The target is an ArsR family transcriptional regulator from the Stenosarchaea group. Its binding site is a largely helical, hydrophobic surface, with polar and charged side chains around the edges. The starting binder has 64 residues and lays three helices against it. All structures and binding effects here are computed, and none comes from a laboratory measurement.

Target sequence: MAERCIAFDKVDSEVFPYILFLPTDKEKLVSLLNGVFGSEKKITILQQIPACGDTKIYQKDLIETLPYSNKTVIKNLKELCDLNILHEDMEKGEGGAWVKYYLVEEKMTWLVLLFKEPSELDNIQQIILQLASLYYYSIVDMAKRYDLTENDVRAQMGL

Starting binder: MSIYEYLRELIENFDAEEFFSIVERMENFAEDLAEEHGKDLFLVELLKILYRKIIYLFEYKKSQ

Modelled complex:
Amino acid sequence: MAERCIAFDKVDSEVFPYILFLPTDKEKLVSLLNGVFGSEKKITILQQIPACGDTKIYQKDLIETLPYSNKTVIKNLKELCDLNILHEDMEKGEGGAWVKYYLVEEKMTWLVLLFKEPSELDNIQQIILQLASLYYYSIVDMAKRYDLTENDVRAQMGL
Amino acid sequence: MSIYEYLRELIENFDAEEFFSIVERMENFAEDLAEEHGKDLFLVELLKILYRKIIYLFEYKKSQ
Repeated sequence: MAERCIAFDKVDSEVFPYILFLPTDKEKLVSLLNGVFGSEKKITILQQIPACGDTKIYQKDLIETLPYSNKTVIKNLKELCDLNILHEDMEKGEGGAWVKYYLVEEKMTWLVLLFKEPSELDNIQQIILQLASLYYYSIVDMAKRYDLTENDVRAQMGL
Repeated sequence: MSIYEYLRELIENFDAEEFFSIVERMENFAEDLAEEHGKDLFLVELLKILYRKIIYLFEYKKSQ
């Protein structure tokens, strides 16, 4: 049985572009670029998130598998939450104790896809479509800030 | 036809020449706007990262 993949959640829906968007606020965009792309530790953590199936990541598993101290893993997970890339939640484990895990914010799933090798991905055509759509609508949002319309962007495409 | 449907058709048909031409024109448009208005330069850099990933995935799938 195939597990659900990040890219497939909205395949049959016309809702696609409105749950995947780039930050438009300059301070948030700069924080994202500097905070993630300038951090080997954050990139390494994000690379552990599966593209398919159960996309929860557990603090315990990261501490056990990554070459970082407990403090470093916890600090970087908190910083990813402060950047609004991950959110923390809890569930009861088999022993009855509460266990922390992290999920990717829905609108930040493109970051996970950026760091995956093509061999790790199912249905690459759909992923290309989602990234290209994100690309297009980010440009439309930009154009609208300068009093242009989506039709002006479409004209660049020859449509 | 919606942009989503149009892009899907280009991708499904592996029309690489048309697909990359369109994406390149959109990137040039965004770059020109950012330069003209002196804003959104970080957004343009992120768009370039997305473009490189899109090309990489497309070329990988094409080679399969």

Every replacement is in the binder. Each variant is made from, and compared with, the best design so far, called the reference.

## Variant 1: Lys53Ile

Lys53Ile is predicted to be deleterious. In the binder's third helix, Lys53 lies against target Leu114 and hydrogen-bonds to the target backbone at Leu114 and Lys116. Isoleucine keeps the nonpolar contact but has no side-chain donor, which probably accounts for the loss. The starting design remains the reference.

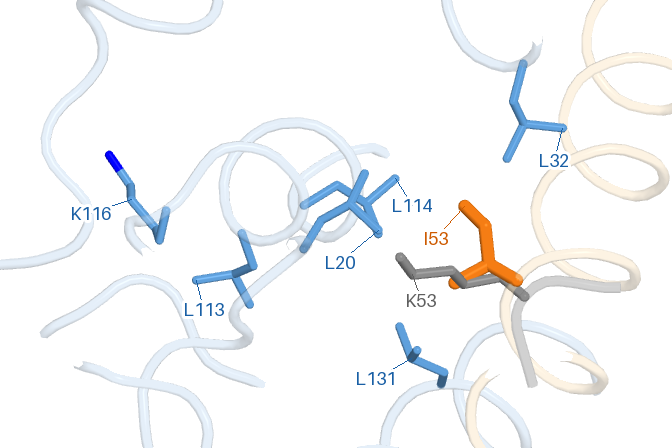
Lys53Ile near target Leu113, Leu114 and Lys116, with the old side chain gray, the new one orange and target residues blue. Dashes in these pictures mark polar contacts in a single prediction; the description keeps to bonds found in a majority of the models.

## Variant 2: Glu27Asp/Ala34Arg

Glu27Asp/Ala34Arg leaves computed binding about the same and is not kept. Both sites are in the second helix. Glu27 hydrogen-bonds to target Tyr135, and the shorter aspartate does so through its backbone. Residue 34 only grazes target Met142 as either alanine or arginine, so its side chain seems to matter little.

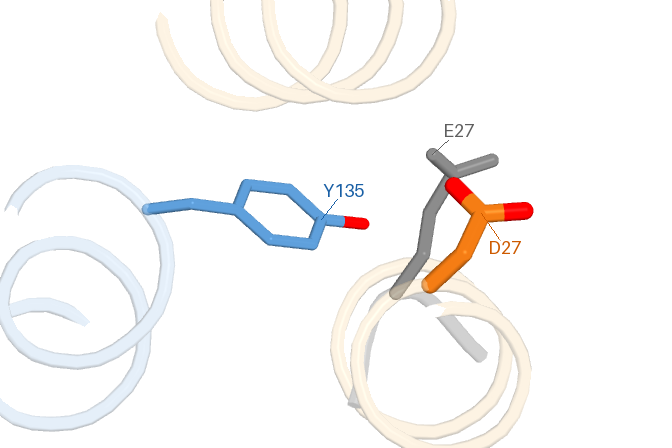
Glu27Asp beside target Tyr135.

## Variant 3: Leu7Val/Tyr60Ser

With Leu7Val/Tyr60Ser, computed binding goes down sharply, and the pair is dropped. In the first helix, Leu7 reaches target Ala132, whereas valine meets Leu129 instead. Near the end of the third helix, Tyr60 covers target Pro118 and Ile124, but serine touches only the proline. Both side chains shrink, so lost hydrophobic coverage is a likely cause, though their shares cannot be separated.

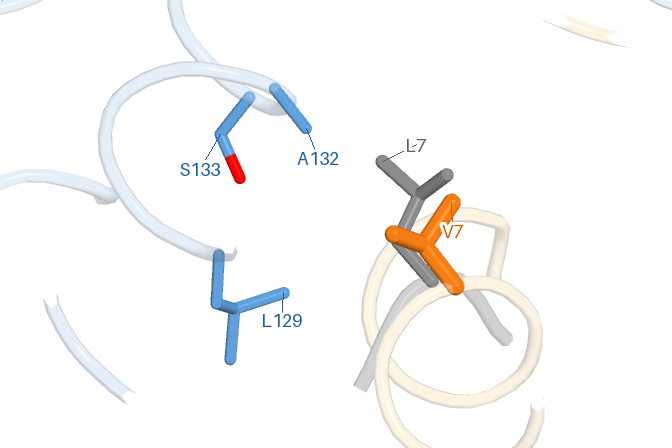
Leu7Val with target Leu129, Ala132 and Ser133.

## Variant 4: Met26Leu/Lys53Gln

Met26Leu/Lys53Gln is predicted to be deleterious and is set aside. In the second helix, leucine retains methionine's contacts with target Tyr135, Tyr136 and Met157. Gln53 hydrogen-bonds to the backbone of target Leu113 rather than Leu114 and Lys116. A neutral amide may be a poor substitute for lysine's charged tip, but the new shape at 26 could also contribute.

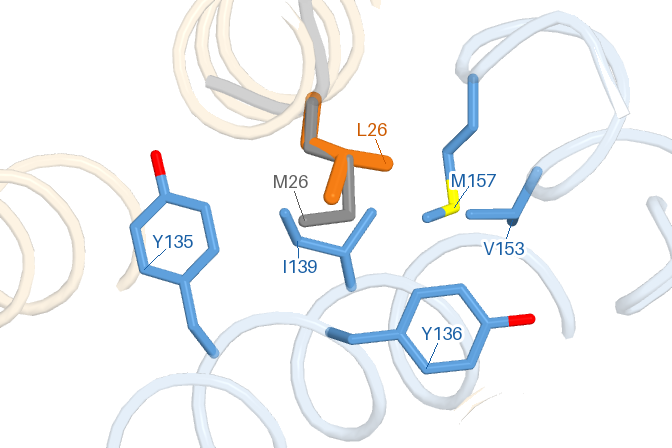
Met26Leu among target Tyr135, Tyr136 and Met157.

## Variant 5: Glu5Gln

Glu5Gln is predicted to be neutral, so the reference stands. Glu5, in the first helix, has no stable contact with the target, while glutamine gains a hydrogen bond to target Glu14. A bond at the edge of an interface often adds little because water competes for both partners.

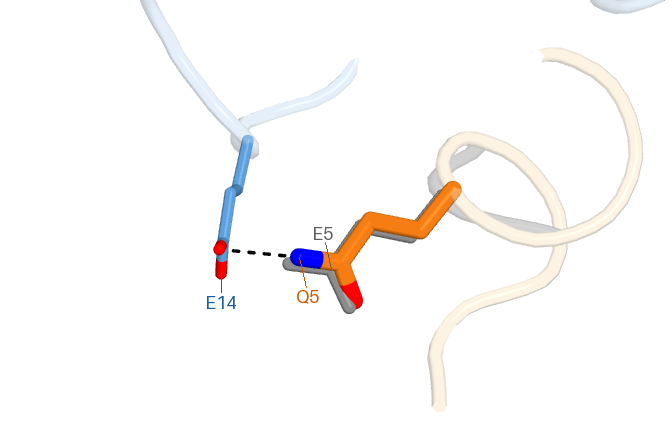
Glu5Gln near target Glu14.

## Variant 6: Leu47Arg

Computed binding goes down with Leu47Arg, which is discarded. Leu47, in the third helix, rests against target Tyr135 and Ile139. Arginine touches the same residues but brings a charge into hydrophobic surroundings without forming a salt bridge. Its extra length and the cost of shedding water plausibly both hurt.

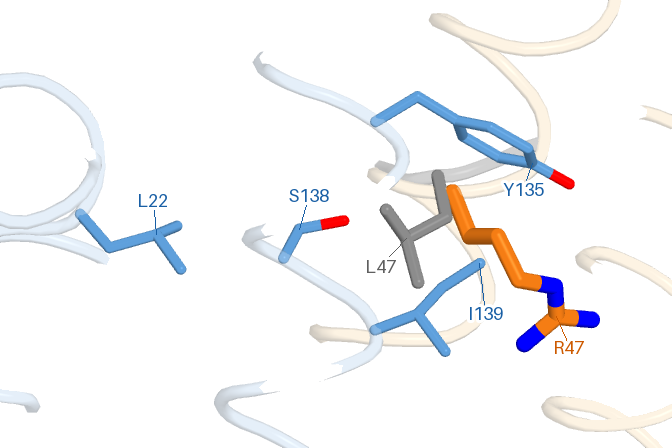
Leu47Arg with target Leu22, Tyr135 and Ile139.

## Variant 7: Asp40Ser/Ile49Phe

Asp40Ser/Ile49Phe is predicted to be deleterious, and neither replacement is kept. From the loop before the third helix, Asp40 forms a salt bridge with target Arg145, hydrogen-bonds to Tyr146 and touches Met142. Serine loses all of this. Phe49 adds target Phe115 to isoleucine's contacts with Phe37 and Leu114. The missing polar anchor is the likelier culprit, though the larger ring is not tested alone.

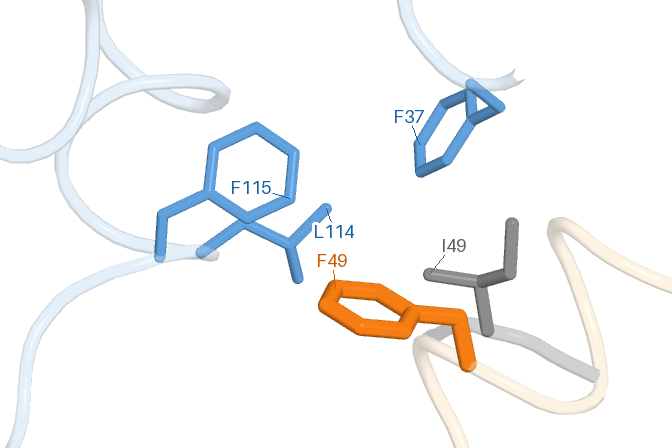
Ile49Phe with target Phe37, Leu114 and Phe115.

## Variant 8: Arg25Asp/Leu57Ile

For Arg25Asp/Leu57Ile, computed binding goes down and the reference is unchanged. Arg25, in the second helix, hydrogen-bonds to the target backbone at Gln156 and Met157. Aspartate cannot donate such bonds and hardly reaches Met157. In the third helix, Ile57 keeps leucine's contact with target Ile128 but trades Pro118 for Leu121. Either change could be responsible.

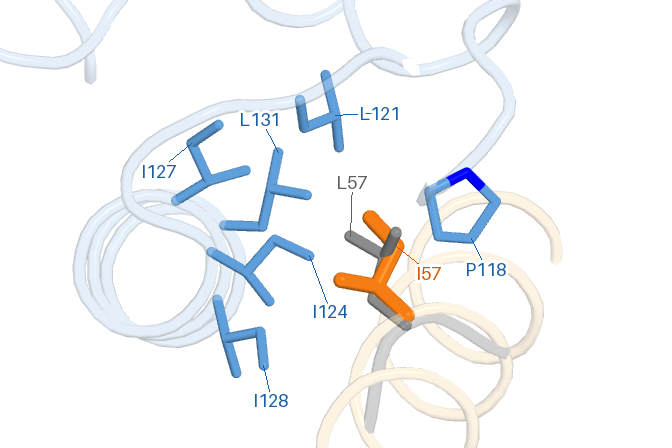
Leu57Ile near target Pro118, Leu121 and Ile128.

## Variant 9: Val23Pro/Met26Phe

Val23Pro/Met26Phe is predicted to be deleterious and goes no further. Pro23 still touches target Tyr135 and gains a backbone hydrogen bond to it, while Phe26 adds target Ile139 to methionine's contacts. Elsewhere, binder Glu27 loses its bond to Tyr135. Proline may distort the second helix, or the rigid ring may fit less well than flexible methionine.

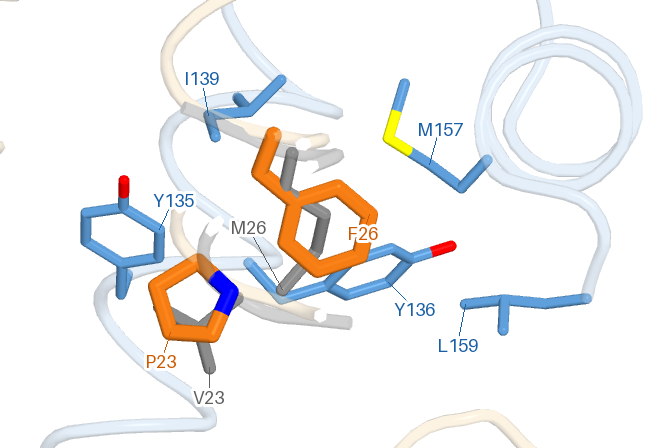
Val23Pro/Met26Phe with target Tyr135, Tyr136, Ile139 and Met157.

## Variant 10: Tyr51His/Tyr60Trp

With Tyr51His/Tyr60Trp, computed binding goes up, and this becomes the reference. Both sites are in the third helix. His51 lies against target Tyr135 as the tyrosine did. Trp60 retains target Pro118 and Ile124 and extends to Ser119, and binder Ile11 gains a backbone hydrogen bond to target Gln125. Broader coverage by the indole ring is a plausible explanation, but the gain belongs to the pair.

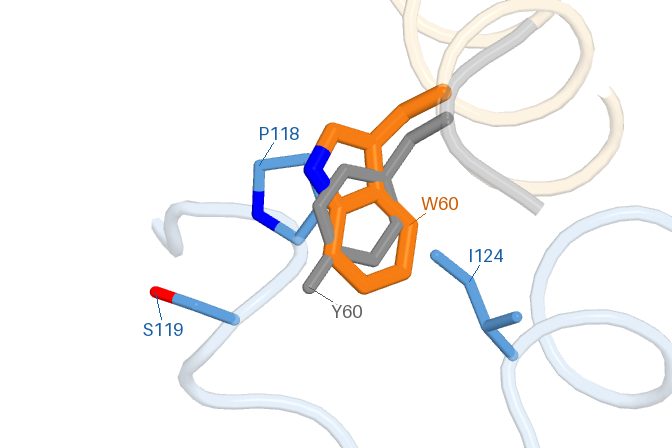
Tyr60Trp against target Pro118, Ser119 and Ile124.

## Variant 11: Leu46Gln/Leu50Val

Leu46Gln/Leu50Val is predicted to be strongly deleterious and is rejected. Midway along the third helix, Leu46 meets target Leu22, Phe37 and Trp110. Glutamine loses the aromatic partners, touching target Leu22 and Leu33 instead. Leu50 reaches target Leu131, Leu134 and Tyr135, while valine keeps only the tyrosine. A polar group and a shortened side chain probably leave this hydrophobic core poorly filled.

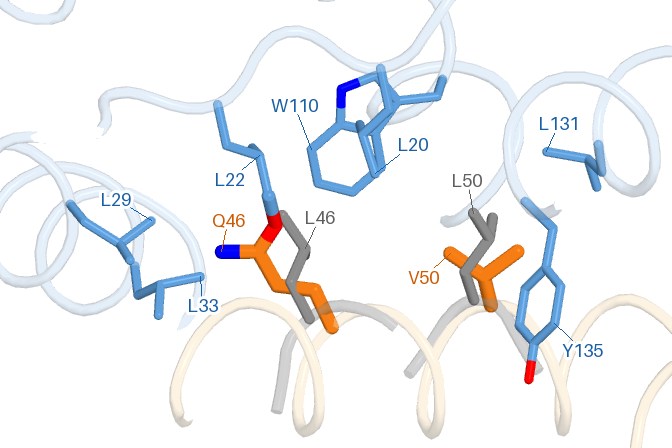
Leu46Gln/Leu50Val with target Leu22, Leu33, Trp110, Leu131 and Tyr135.

## Variant 12: Arg25Thr/Leu47Ile

Computed binding goes down with Arg25Thr/Leu47Ile, so the reference stays. Threonine loses arginine's hydrogen bond to the backbone of target Gln156 and only brushes that residue. Ile47 keeps target Tyr135 and Ile139 but gives up Leu22, which leucine reaches in the current reference. As with Asp25, a short side chain may fail to bridge the gap to the target backbone.

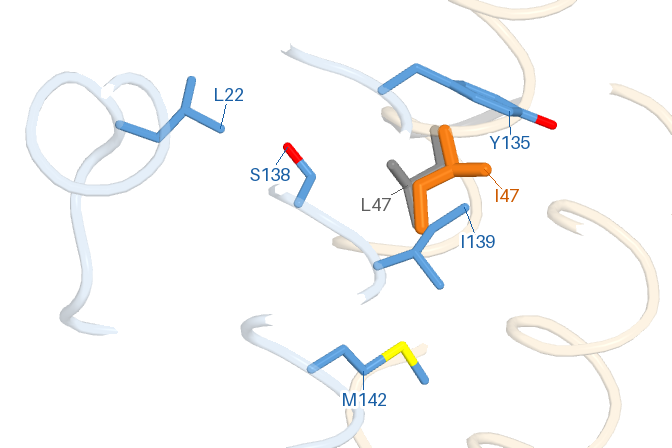
Leu47Ile with target Leu22, Tyr135 and Ile139.

## Variant 13: Val23Phe/Leu47Ile

Val23Phe/Leu47Ile is predicted to be neutral and is not adopted. Phe23 keeps valine's contacts with target Tyr135 and adds Ala132, while binder Phe19 loses target Ile128 and Ala132. Ile47 again misses target Leu22. Its tolerance here points to Arg25Thr as the problem in the previous variant, unless Phe23 is offsetting a cost.

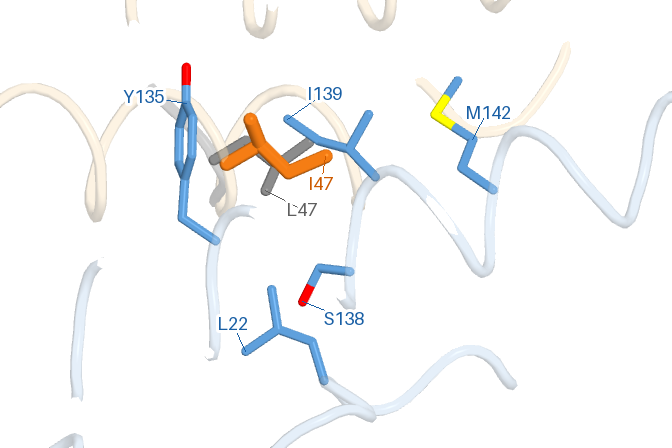
Leu47Ile near target Leu22, Tyr135 and Ile139.

## Variant 14: Phe42Glu

Phe42Glu is predicted to be beneficial and gives the new reference. At the start of the third helix, Phe42 lies against target Lys26, Leu29, Val30 and Leu33. Glutamate preserves these contacts and adds a salt bridge to Lys26. This edge position seems to suit a side chain with a nonpolar stem and a charged tip that can face lysine or water.

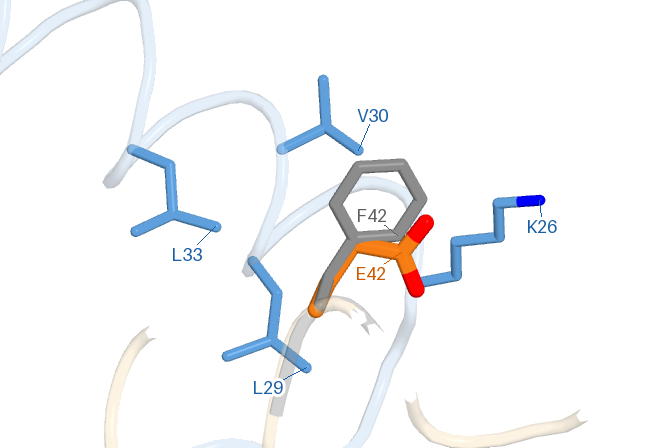
Phe42Glu with target Lys26, Leu29, Val30 and Leu33.

## Variant 15: Arg8Met/Glu42Val

Arg8Met/Glu42Val makes computed binding go down, and Arg8 and Glu42 stay. Met8, in the first helix, touches target Leu129 just as arginine does. Val42 keeps target Leu29, Val30 and Leu33 but loses Lys26 entirely. This fits a preference for a longer, acidic residue at 42, although Arg8Met may share the blame.

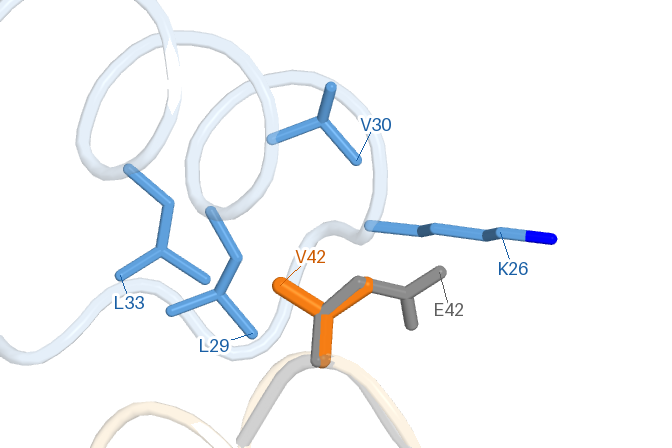
Glu42Val with target Lys26, Leu29, Val30 and Leu33.

## Variant 16: Glu27Phe

Computed binding holds steady with Glu27Phe, which is not carried forward. In this reference, residue 27 hydrogen-bonds to target Tyr135 through its backbone, and phenylalanine does the same. The ring finds no partner of its own, suggesting that the side chain here is of little consequence.

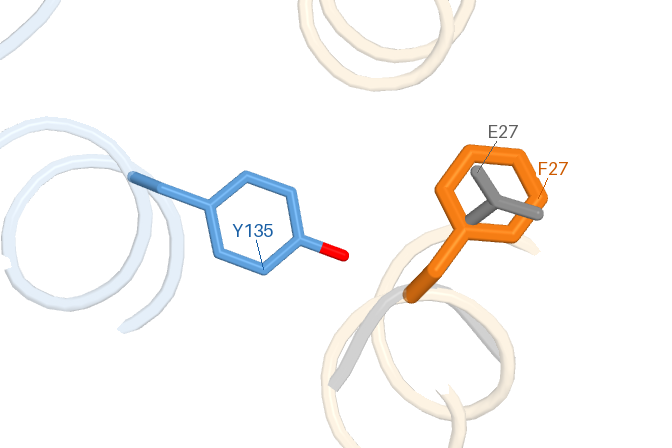
Glu27Phe beside target Tyr135.

## Variant 17: Glu12Asn/Phe58Leu

Glu12Asn/Phe58Leu is predicted to be neutral, leaving the reference in place. In the first helix, Glu12 scarcely meets target Gln125, whereas asparagine hydrogen-bonds to it. Neighboring binder Ile11 loses its own bond to Gln125, so the effects may cancel. In the third helix, Leu58 maintains phenylalanine's contact with target Ile128, which apparently does not require a ring.

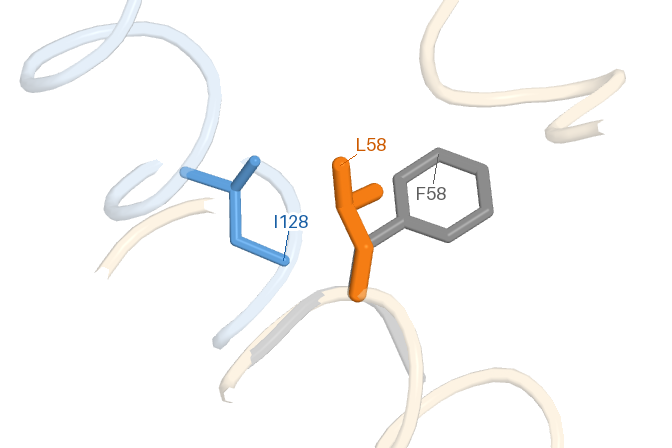
Phe58Leu against target Ile128.

## Variant 18: Leu47Trp

With Leu47Trp, computed binding goes down, and leucine is retained. Tryptophan keeps target Tyr135 and Ile139 and adds Ser138 and Met142, but loses Leu22. Binder Val23 also loses its backbone bond to target Tyr135. Considered alongside arginine and isoleucine, this suggests a space sized for a medium aliphatic side chain.

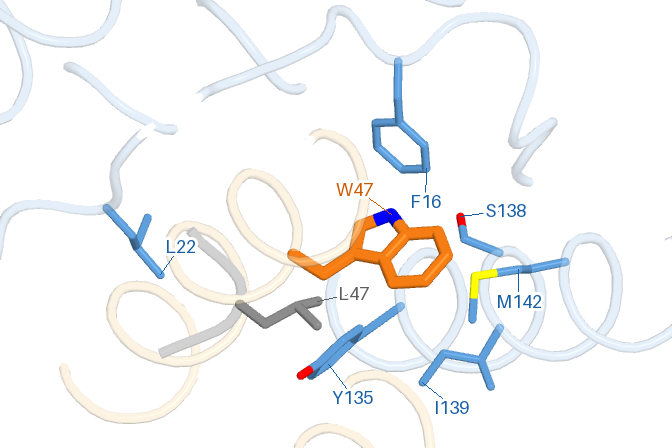
Leu47Trp among target Leu22, Tyr135, Ser138, Ile139 and Met142.

## Variant 19: Glu45Lys

Glu45Lys is predicted to be neutral and is not kept. Either side chain at this third-helix position touches target Leu33. The salt bridge between binder Glu42 and target Lys26 disappears with no evident penalty, so that bridge may not be the whole reason for the predicted benefit of Phe42Glu.

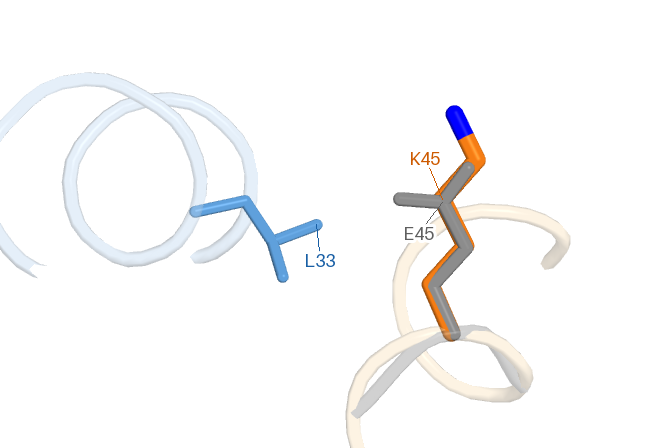
Glu45Lys beside target Leu33.

## The final design and what the target wants

The best design is variant 14, carrying Phe42Glu/Tyr51His/Tyr60Trp. Its computed binding is far better than that of the starting design, and its interface is modelled with confidence.

Final binder: MSIYEYLRELIENFDAEEFFSIVERMENFAEDLAEEHGKDLELVELLKILHRKIIYLFEWKKSQ

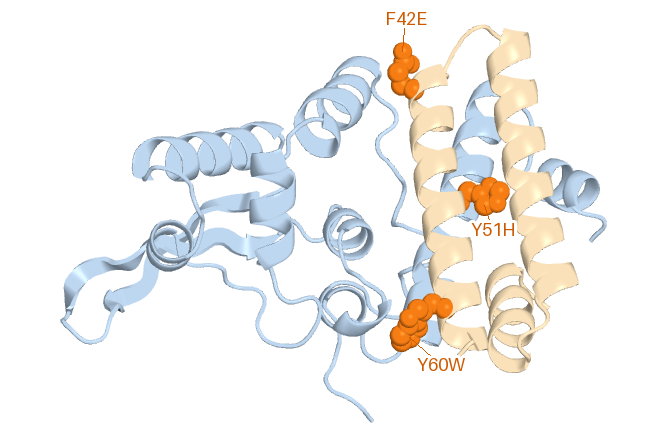
The final complex, with the target pale blue, the binder pale orange and side chains that differ from the start shown as orange spheres.

The predictions favor a well-fitted hydrophobic core: binder Leu46 against target Leu22, Phe37 and Trp110, binder Leu50 against target Leu131, Leu134 and Tyr135, and a leucine-sized residue at 47 beside target Tyr135 and Ile139. They also favor keeping binder Leu7 and Met26, and a large aromatic at 60 over target Pro118 and Ile124, here tryptophan introduced together with His51.

Around that core, they favor long donors at binder positions 53 and 25, where lysine and arginine reach the target backbone, along with Asp40 facing target Arg145 and Tyr146, and Glu42 near target Lys26. Of these preferences, only those at 42, 47 and 53 are supported by single replacements. Binder positions 5, 12, 27, 34, 45 and 58 appear tolerant of the changes tried.

The predictions argue against shrinking core side chains or making them polar, placing charge or bulk at 47, removing the polar anchors, and probably putting proline within the second helix. Extra contacts alone do not ensure better computed binding, since the new side chain also has to fit.